Side chain replacements in a nanobody against a phage tail assembly protein

The target is a phage tail assembly protein from Desulfovibrionaceae, and the sequence used here may be a single domain of it. The site combines a strand near its N terminus, a helix toward its C terminus and the loops around them.

Target sequence: MAKNKRITTIELSEPITVGDKEVSQLTMRRCLVRDRIEAQRAAGPDATPGEVEVTLFGLLCDIPSEDLLDMPDGDYELLVEAYLFLKASPRQAPRQEGESQS

Starting nanobody: QVQLVESGGGLVQAGDSLRVSCAGSGFTFSNYAMGWFRQAPGKEREFVASILNSAITAYADSVRGRFTISRDNAESMMYLQMNSLKPEDTAVYYCAAFDKRRIGGLEIEDYQYWGQGTQVTVSS

Folding the sequences together gives this model.
């Protein structure tokens, strides 16, 4: 059985610059445990959680993480949403805060 | 009660385009992620495309570049524009939905509600 590639396309509200090109669309792949480990290593031992997260999203989108830093905060939230959209759930669980108030 | 009704299926020739639609009722459309699945005779139902919102979409590899998913929350409609159709696209196409507060969107197990399906037949 062929494995489906698990990626999403994210349309940004305004372009970002990657290298010498303007990019209005990102592609994010599903996060694996190895990606979390690599993001922490690449961000460094003193990185804040936010720095690790941006590093992870850069890795998952195949974009240098510094190129994400100047995007509007609302577009960054699209990356957070895409990350959750891609996440596998072994038992189609309720929301993450299903055990807490929402 | 959540209801999903597909329409727009039909018989077309290979290379043609076709647009299928899904009308939702009984829920606030914008609170739901939506998807298209398909089932060919003798095969299991498979993922085709999904849309969390107009900015975030996903496609199966077999349709990427040929199919476009979109939604119109004001009209409570989701669409699948299918271009460059091939005989292997022949299937019953199902509209599906799940509450956005849940995790996922690319697996059949993620979807809570299903339509009855619309037949798409592509002849060579």
């Amino acid at each position: 059985m062929a494995k489906n590639k698990r990626i999403t396309t994210i349309e940004l509200s305004e372009p970002i610059t990657v290298g010498d090109k303007e990019v209005s669309q990102l592609t994010m792949r599903r996060c694996l445990v190895r990606d979390r480990i690599e993001a922490q290593r690449a961000a460094g031992p003193d990185a804040t959680p936010g720095e690790v997260e941006v590093t992870l999203f850069g890795l998952l989108c195949d974009i240098p993480s510094e190129d994400l830093l100047d995007m509007p905060d609302g577009d960054y939230e699209l990356l957070v949403e895409a990350y959750l959209f891609l996440k596998a759930s072994p038992r189609q669980a309720p929301r993450q805060e299903g055990e807490s108030q929402s | 009660q959540v209801q999903l009704v597909e329409s727009g299926g039909g018989l077309v020739q290979a290379g043609d385009s076709l647009r299928v639609s899904c009308a939702g009722s009984g829920f606030t459309f914008s609170n739901y992620a939506m998807g298209w699945f398909r089932q060919a005779p003798g095969k299991e139902r498979e993922f085709v495309a999904s849309i969390l919102n107009s900015a975030i979409t996903a496609y199966a590899d077999s349709v990427r570049g040929r199919f476009t998913i979109s939604r119109d929350n004001a009209e409570s409609m989701m669409y699948l524009q299918m271009n460059s159709l091939k005989p292997e696209d022949t299937a019953v196409y199902y509209c599906a939905a799940f509450d956005k507060r849940r995790i996922g969107g690319l697996e059949i197990e993620d979807y809570q509600y299903w339509g009855q399906g619309t037949q798409v037949t592509v002849s060579s």

Nothing here rests on measurement: the structures and the effects on binding are all computed. Residues are numbered sequentially along each chain, without an antibody numbering scheme.

In the starting model, binder A55 and T57 in CDR2 pair their backbones with target E11 and T9. Binder L52, N53 and I56 meet the target helix. In CDR3, G104 makes a backbone hydrogen bond with target L84, and E107 forms salt bridges with target R6 and R30. Each mutant is built from, and compared with, the best design so far, which we call the reference.

The S50->Y replacement is predicted to hurt binding badly. Binder S50, in CDR2, only grazes target F85, and with tyrosine there the model cannot place the nanobody reliably. A large ring may simply have no room.

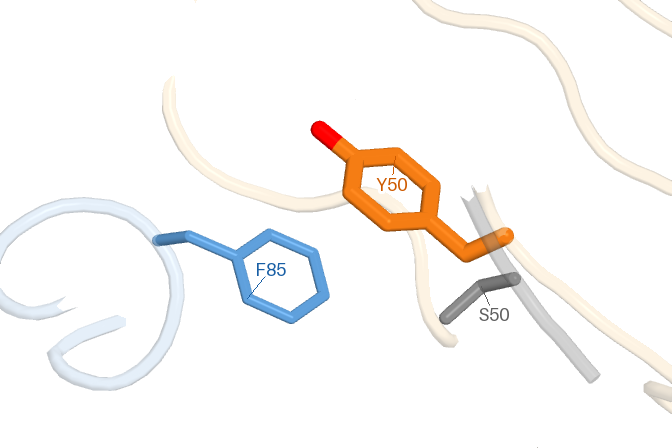
S50->Y beside target F85, with the old side chain gray, the new one orange and the target blue. The close-ups each come from a single predicted structure, whose polar contacts are dashed; the text follows the consensus of the predictions, so the two can differ.

For the T57->S mutant, we'd expect binding to be much weaker than the reference's. Binder T57 pairs with target T9 through its backbone, which serine could also do, yet no dependable complex emerges. Threonine's branched side chain favors an extended strand, so it may hold this backbone in shape.

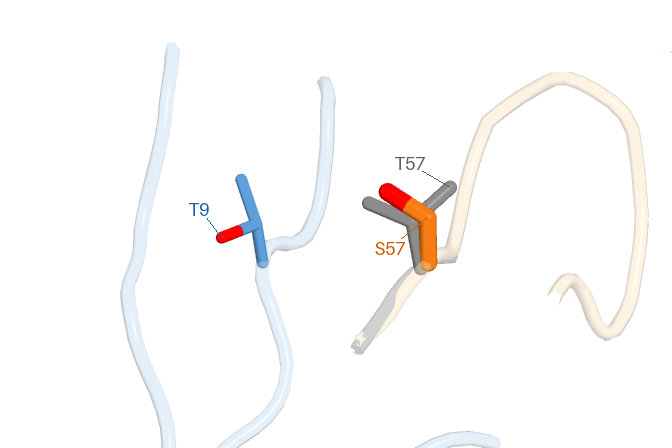
T57->S near target T9, with the mutant laid onto the earlier pose.

Under A55->S + I103->K + I108->V, predicted binding is far worse. In the reference, binder A55 pairs with target E11 and rests on L78. In CDR3, I103 leans on target K87, while I108 has no lasting contact. The mutant's placement is uncertain, and we cannot divide the blame among the replacements.

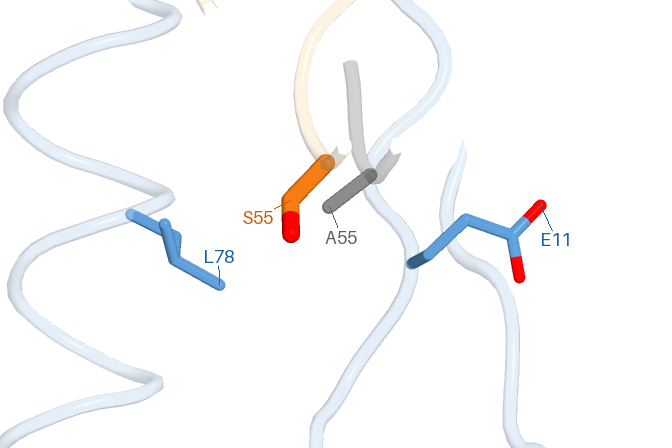
A55->S with target E11 and L78.

If I had to sum up the prediction for A58->G, it'd be much worse. The methyl group of binder A58 sits against target T8, and without it the model finds no convincing arrangement. Glycine may loosen the CDR2 strand in this sequence context.

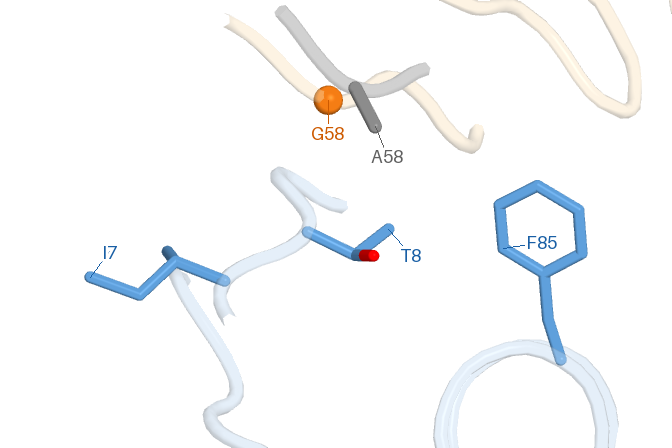
A58->G with target I7, T8 and F85.

The G104->S replacement sharply reduces modelled binding. Binder G104 shares a backbone hydrogen bond with target L84, whereas the serine mutant has no well-defined binding mode. Glycine permits close approaches and unusual backbone angles, either of which might matter here.

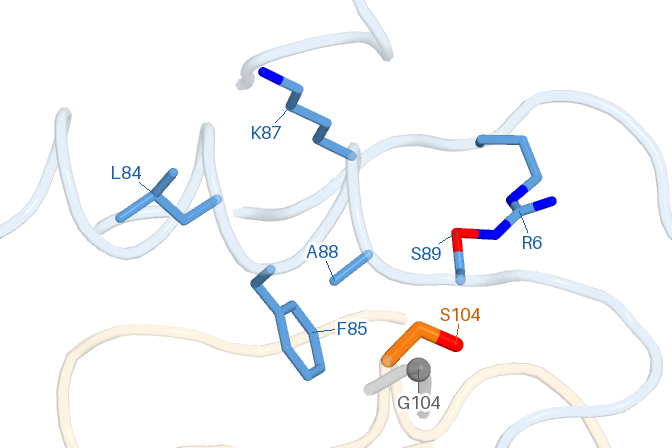
G104->S among target residues including L84, F85 and K87.

For L52->W, we'd expect weaker binding than the reference's. Binder L52 lies against both E81 and F85 of the target helix, while tryptophan keeps only F85. Binder G104 gains a backbone hydrogen bond with target K87, but this apparently does not make up for the bulky ring's poorer fit.

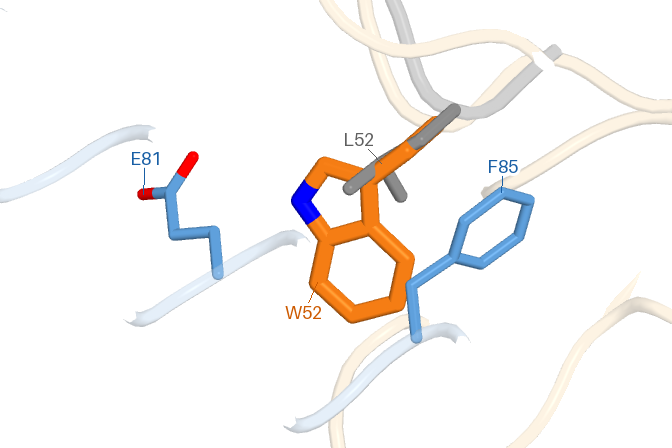
L52->W with target E81 and F85.

Under R101->W, computed binding is far worse. Binder R101, in CDR3, has no persistent contact with the target, yet the tryptophan mutant cannot be positioned with confidence. The contacts do not explain this result.

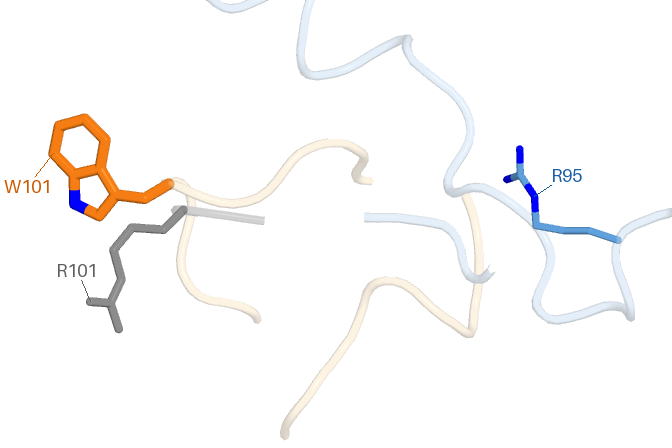
R101->W with target R95.

In brief, the prediction for A55->S + R101->S + I103->G is much worse. Binder S55 keeps alanine's contacts with target E11 and L78, and position 101 stays unengaged. Binder G103 gives up isoleucine's contact with target K87, and neighboring G104 loses its hydrogen bond to target L84. A slacker CDR3 is a plausible cause, though no replacement is isolated here.

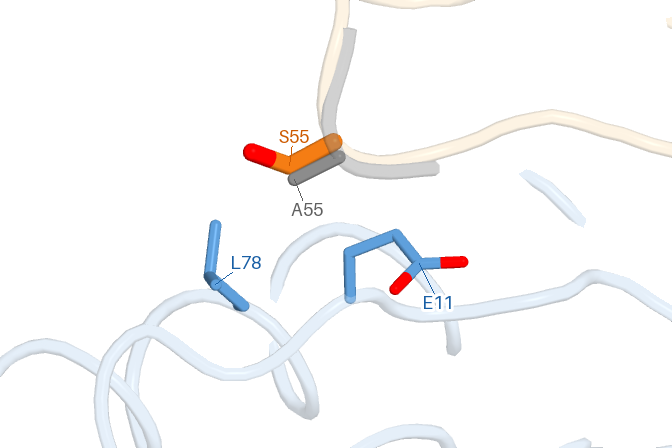
A55->S, from the triple mutant, with target E11 and L78.

The L52->V replacement is predicted to hurt binding. Valine still reaches target E81 and F85, and binder K100 gains a salt bridge with E81. However, binder I56 leaves target F85, G104 loses its bond to target L84, and E107 loses its salt bridge with target R30. Since larger and smaller side chains both fare worse, leucine seems to set a suitable spacing from the helix.

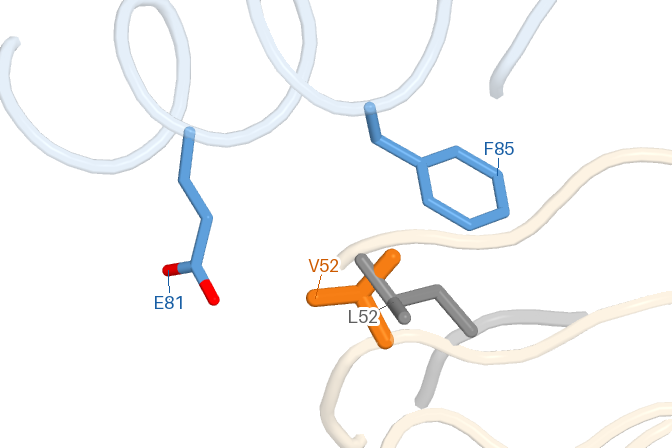
L52->V with target E81 and F85.

For S50->V, we'd expect far weaker binding than the reference's. Where serine brushes target F85, valine leaves the complex unresolved. Valine is much smaller than tyrosine, so this position may be very cramped, or may need serine's hydroxyl close to the backbone.

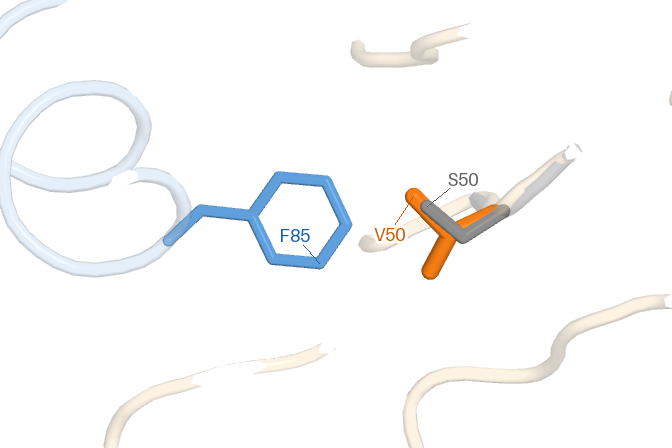
S50->V near target F85, with the mutant laid onto the earlier pose.

Under Y59->R, modelled binding is worse. Binder Y59, in CDR2, has no stable partner in the reference, and arginine only skims target K5, I7 and T9. Meanwhile binder G104 loses its bond to target L84, and L106 comes off target F85. The glancing contacts seem a poor exchange, and a positive charge may be unwelcome near target K5.

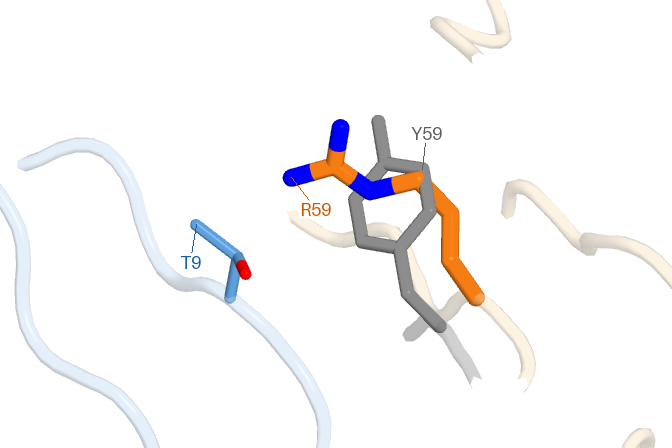
Y59->R with target T9.

If I had to sum up the prediction for R101->S in a word, it'd be better. Neither arginine nor serine holds a steady contact with the target, so the contacts offer no explanation. Given the tryptophan result, a small polar residue may suit the loop. It also appears that the earlier triple mutant containing S101 suffered from its other replacements, or from the combination. R101->S is carried forward into the new reference.

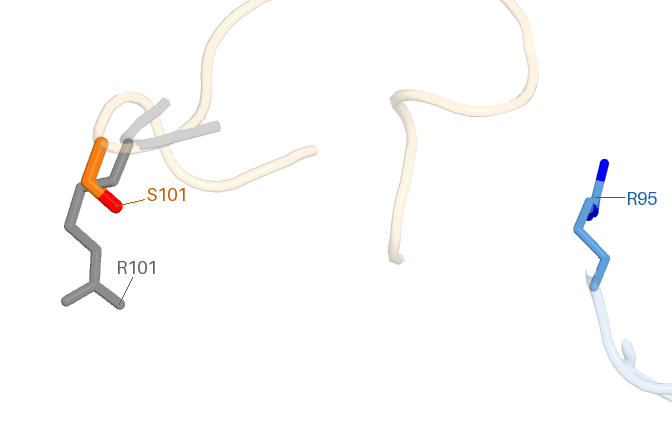
R101->S with target R95.

The I56->D + G104->P + G105->E combination is predicted to hurt binding severely. Binder I56 nestles between target T8 and I10 on the strand and L78, E81, A82 and F85 on the helix. Binder G104 lightly touches target L84, F85 and K87, and G105 grazes F85. The mutant yields no trustworthy complex. Burying aspartate is a likely cost, but the CDR3 replacements may contribute too.

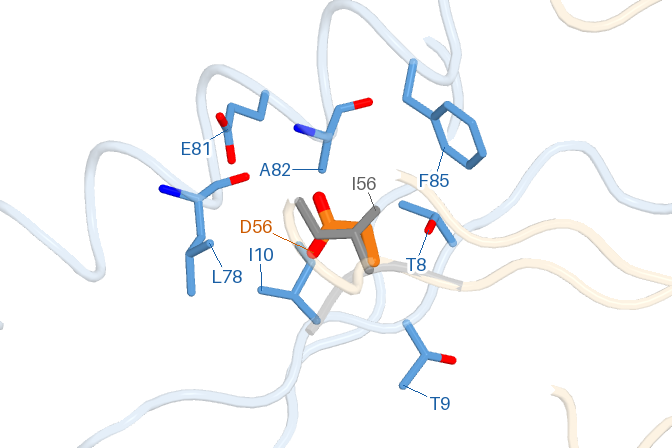
I56->D laid onto the earlier pose, among target residues including I10, L78, E81 and F85.

For I51->P, we'd expect stronger binding than the reference's. Binder I51, in CDR2, scarcely reaches target F85, and proline has no lasting contact of its own, but the nanobody shifts on the target. Binder Y59 now pairs its backbone with target I7 and rests against that residue, while framework F47 meets target R6. In exchange, binder L52 leaves target E81, I56 leaves target F85, and A58 eases off target T8. The benefit probably comes from extending the strand pairing. The reference now carries I51->P + R101->S.

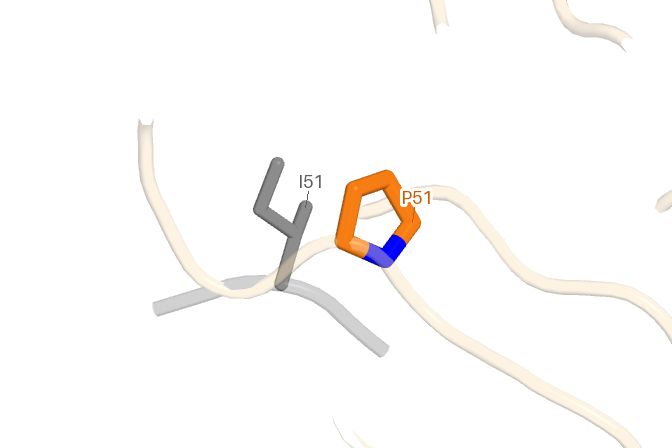
I51->P, with no target residue close enough to be drawn.

Under N53->D + Y59->N + G105->A, predicted binding is far worse. Binder N53 hydrogen bonds to target E81, whereas aspartate puts a negative charge beside that glutamate. Binder N59 keeps the backbone bond to target I7 but lacks the ring's packing against I7 and T9. Position 105 is unengaged either way. Binder I56 also loses target E81 and A82, and E107 loses target P90. Repulsion and lost packing are both reasonable suspects.

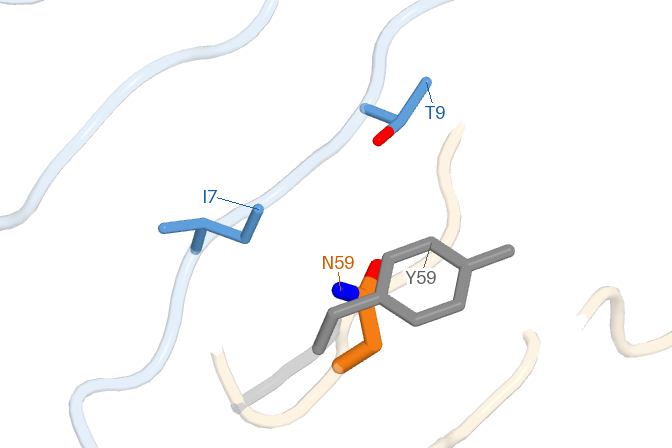
Y59->N with target I7 and T9.

In short, the prediction for P51->I + I103->P + I108->P is much worse. The restored binder I51 again grazes target F85. Position 103 swaps a faint contact with target R91 for faint ones with L84, K87, S89 and P90, and position 108 stays free. The nanobody shifts, and its I56 regains target F85, but Y59 loses its backbone bond and packing on the target strand. This fits the idea that P51 supports the longer pairing, although the new CDR3 prolines may do harm of their own.

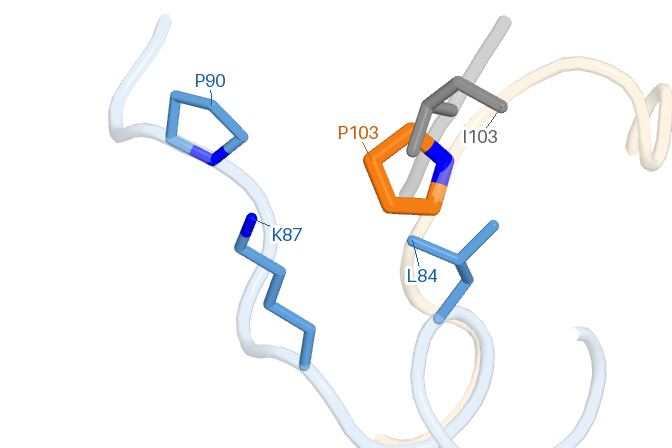
I103->P with target L84, K87 and P90, with the old binder laid onto the new pose.

The I56->D replacement alone greatly weakens computed binding. In this reference, binder I56 contacts target T8, L78, E81 and A82, and with aspartate the model settles on no clear placement. This time the replacement is isolated. A largely nonpolar groove bordered by a glutamate is presumably a poor home for a carboxylate.

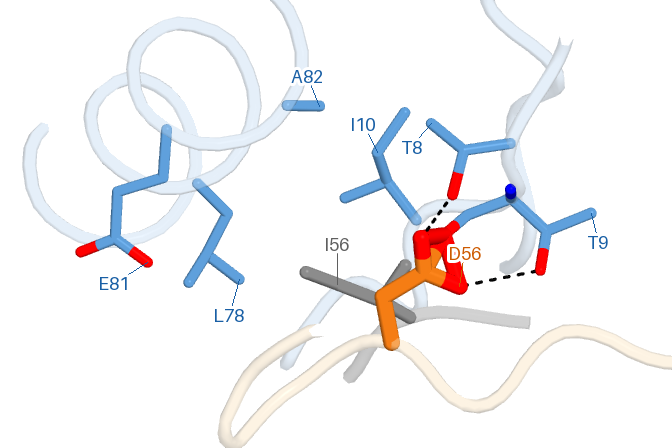
I56->D among target residues including T8, L78, E81 and A82.

For G104->Y, we'd expect weaker binding than the reference's. Binder G104 has no regular contact at this stage, and tyrosine adds packing against target F85. An extra contact is thus no guarantee of a gain. As with serine earlier, the loop may pay for losing glycine's freedom.

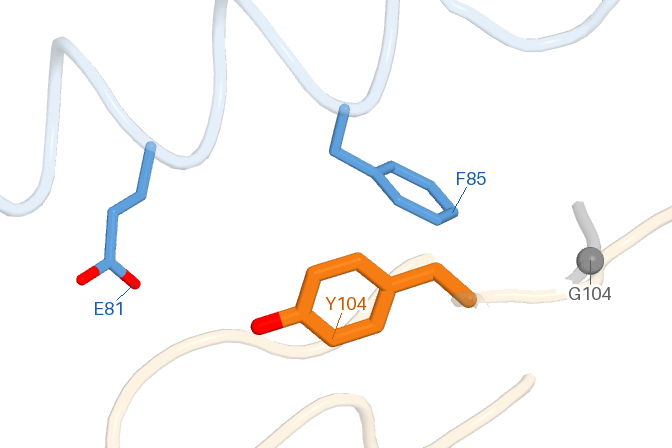
G104->Y with target E81 and F85, with the old binder laid onto the new pose.

Under A58->G + I103->K + Q112->E, predicted binding is better. Binder G58 skims target I7 and T8, as alanine does. K103 drops a faint contact with target R91, and position 112 in CDR3 is unengaged before and after. The gains appear elsewhere: binder I56 recovers target F85, and E107 recovers its salt bridge with target R30. No single replacement can take the credit. Notice that A58->G alone, and I103->K in another combination, fare very badly in the starting nanobody, so context evidently matters. All three replacements are carried forward.

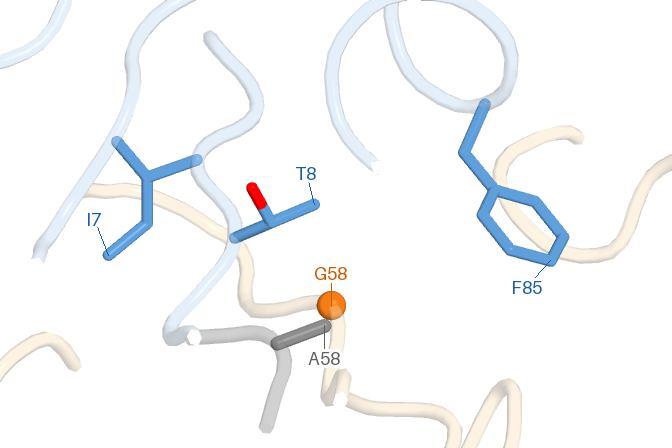
A58->G with target I7, T8 and F85.

The best design overall is I51->P + A58->G + R101->S + I103->K + Q112->E. It is predicted to bind far better than the start, and its interface is modelled with confidence.

Final nanobody: QVQLVESGGGLVQAGDSLRVSCAGSGFTFSNYAMGWFRQAPGKEREFVASPLNSAITGYADSVRGRFTISRDNAESMMYLQMNSLKPEDTAVYYCAAFDKSRKGGLEIEDYEYWGQGTQVTVSS

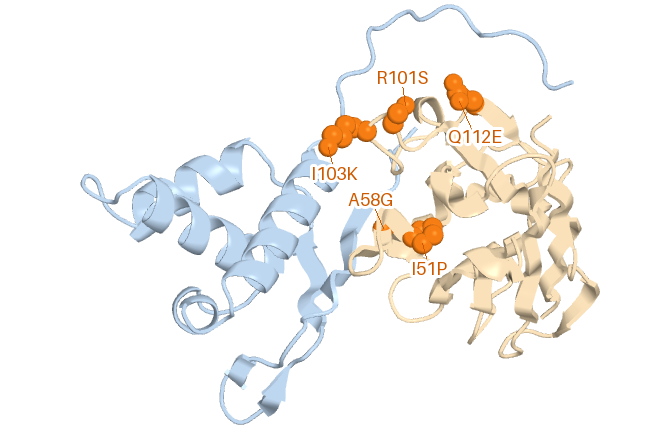
The final complex, with the target pale blue, the binder pale orange and side chains that differ from the start as orange spheres.

The predictions favor a binder that runs its backbone along the target's N-terminal strand, with binder A55, T57, Y59 and D61 paired to target E11, T9, I7 and K5, respectively. They prefer branched threonine at 57 and an aromatic ring at 59, with proline at 51 apparently supporting the arrangement. Against the helix they favor aliphatic side chains: binder I56 between strand and helix, L52 on target F85, and L106 on target F85 and L86. Polar partners complete the interface, with neutral binder N53 bonding to target E81 and acidic E107 facing target K3, R6 and R30.

The same predictions argue against aspartate at binder position 56 and, less certainly, at 53. They also discourage enlarging S50, resizing L52 or replacing G104. At 101, although it makes no steady contact, they favor small, polar serine over a bulky side chain.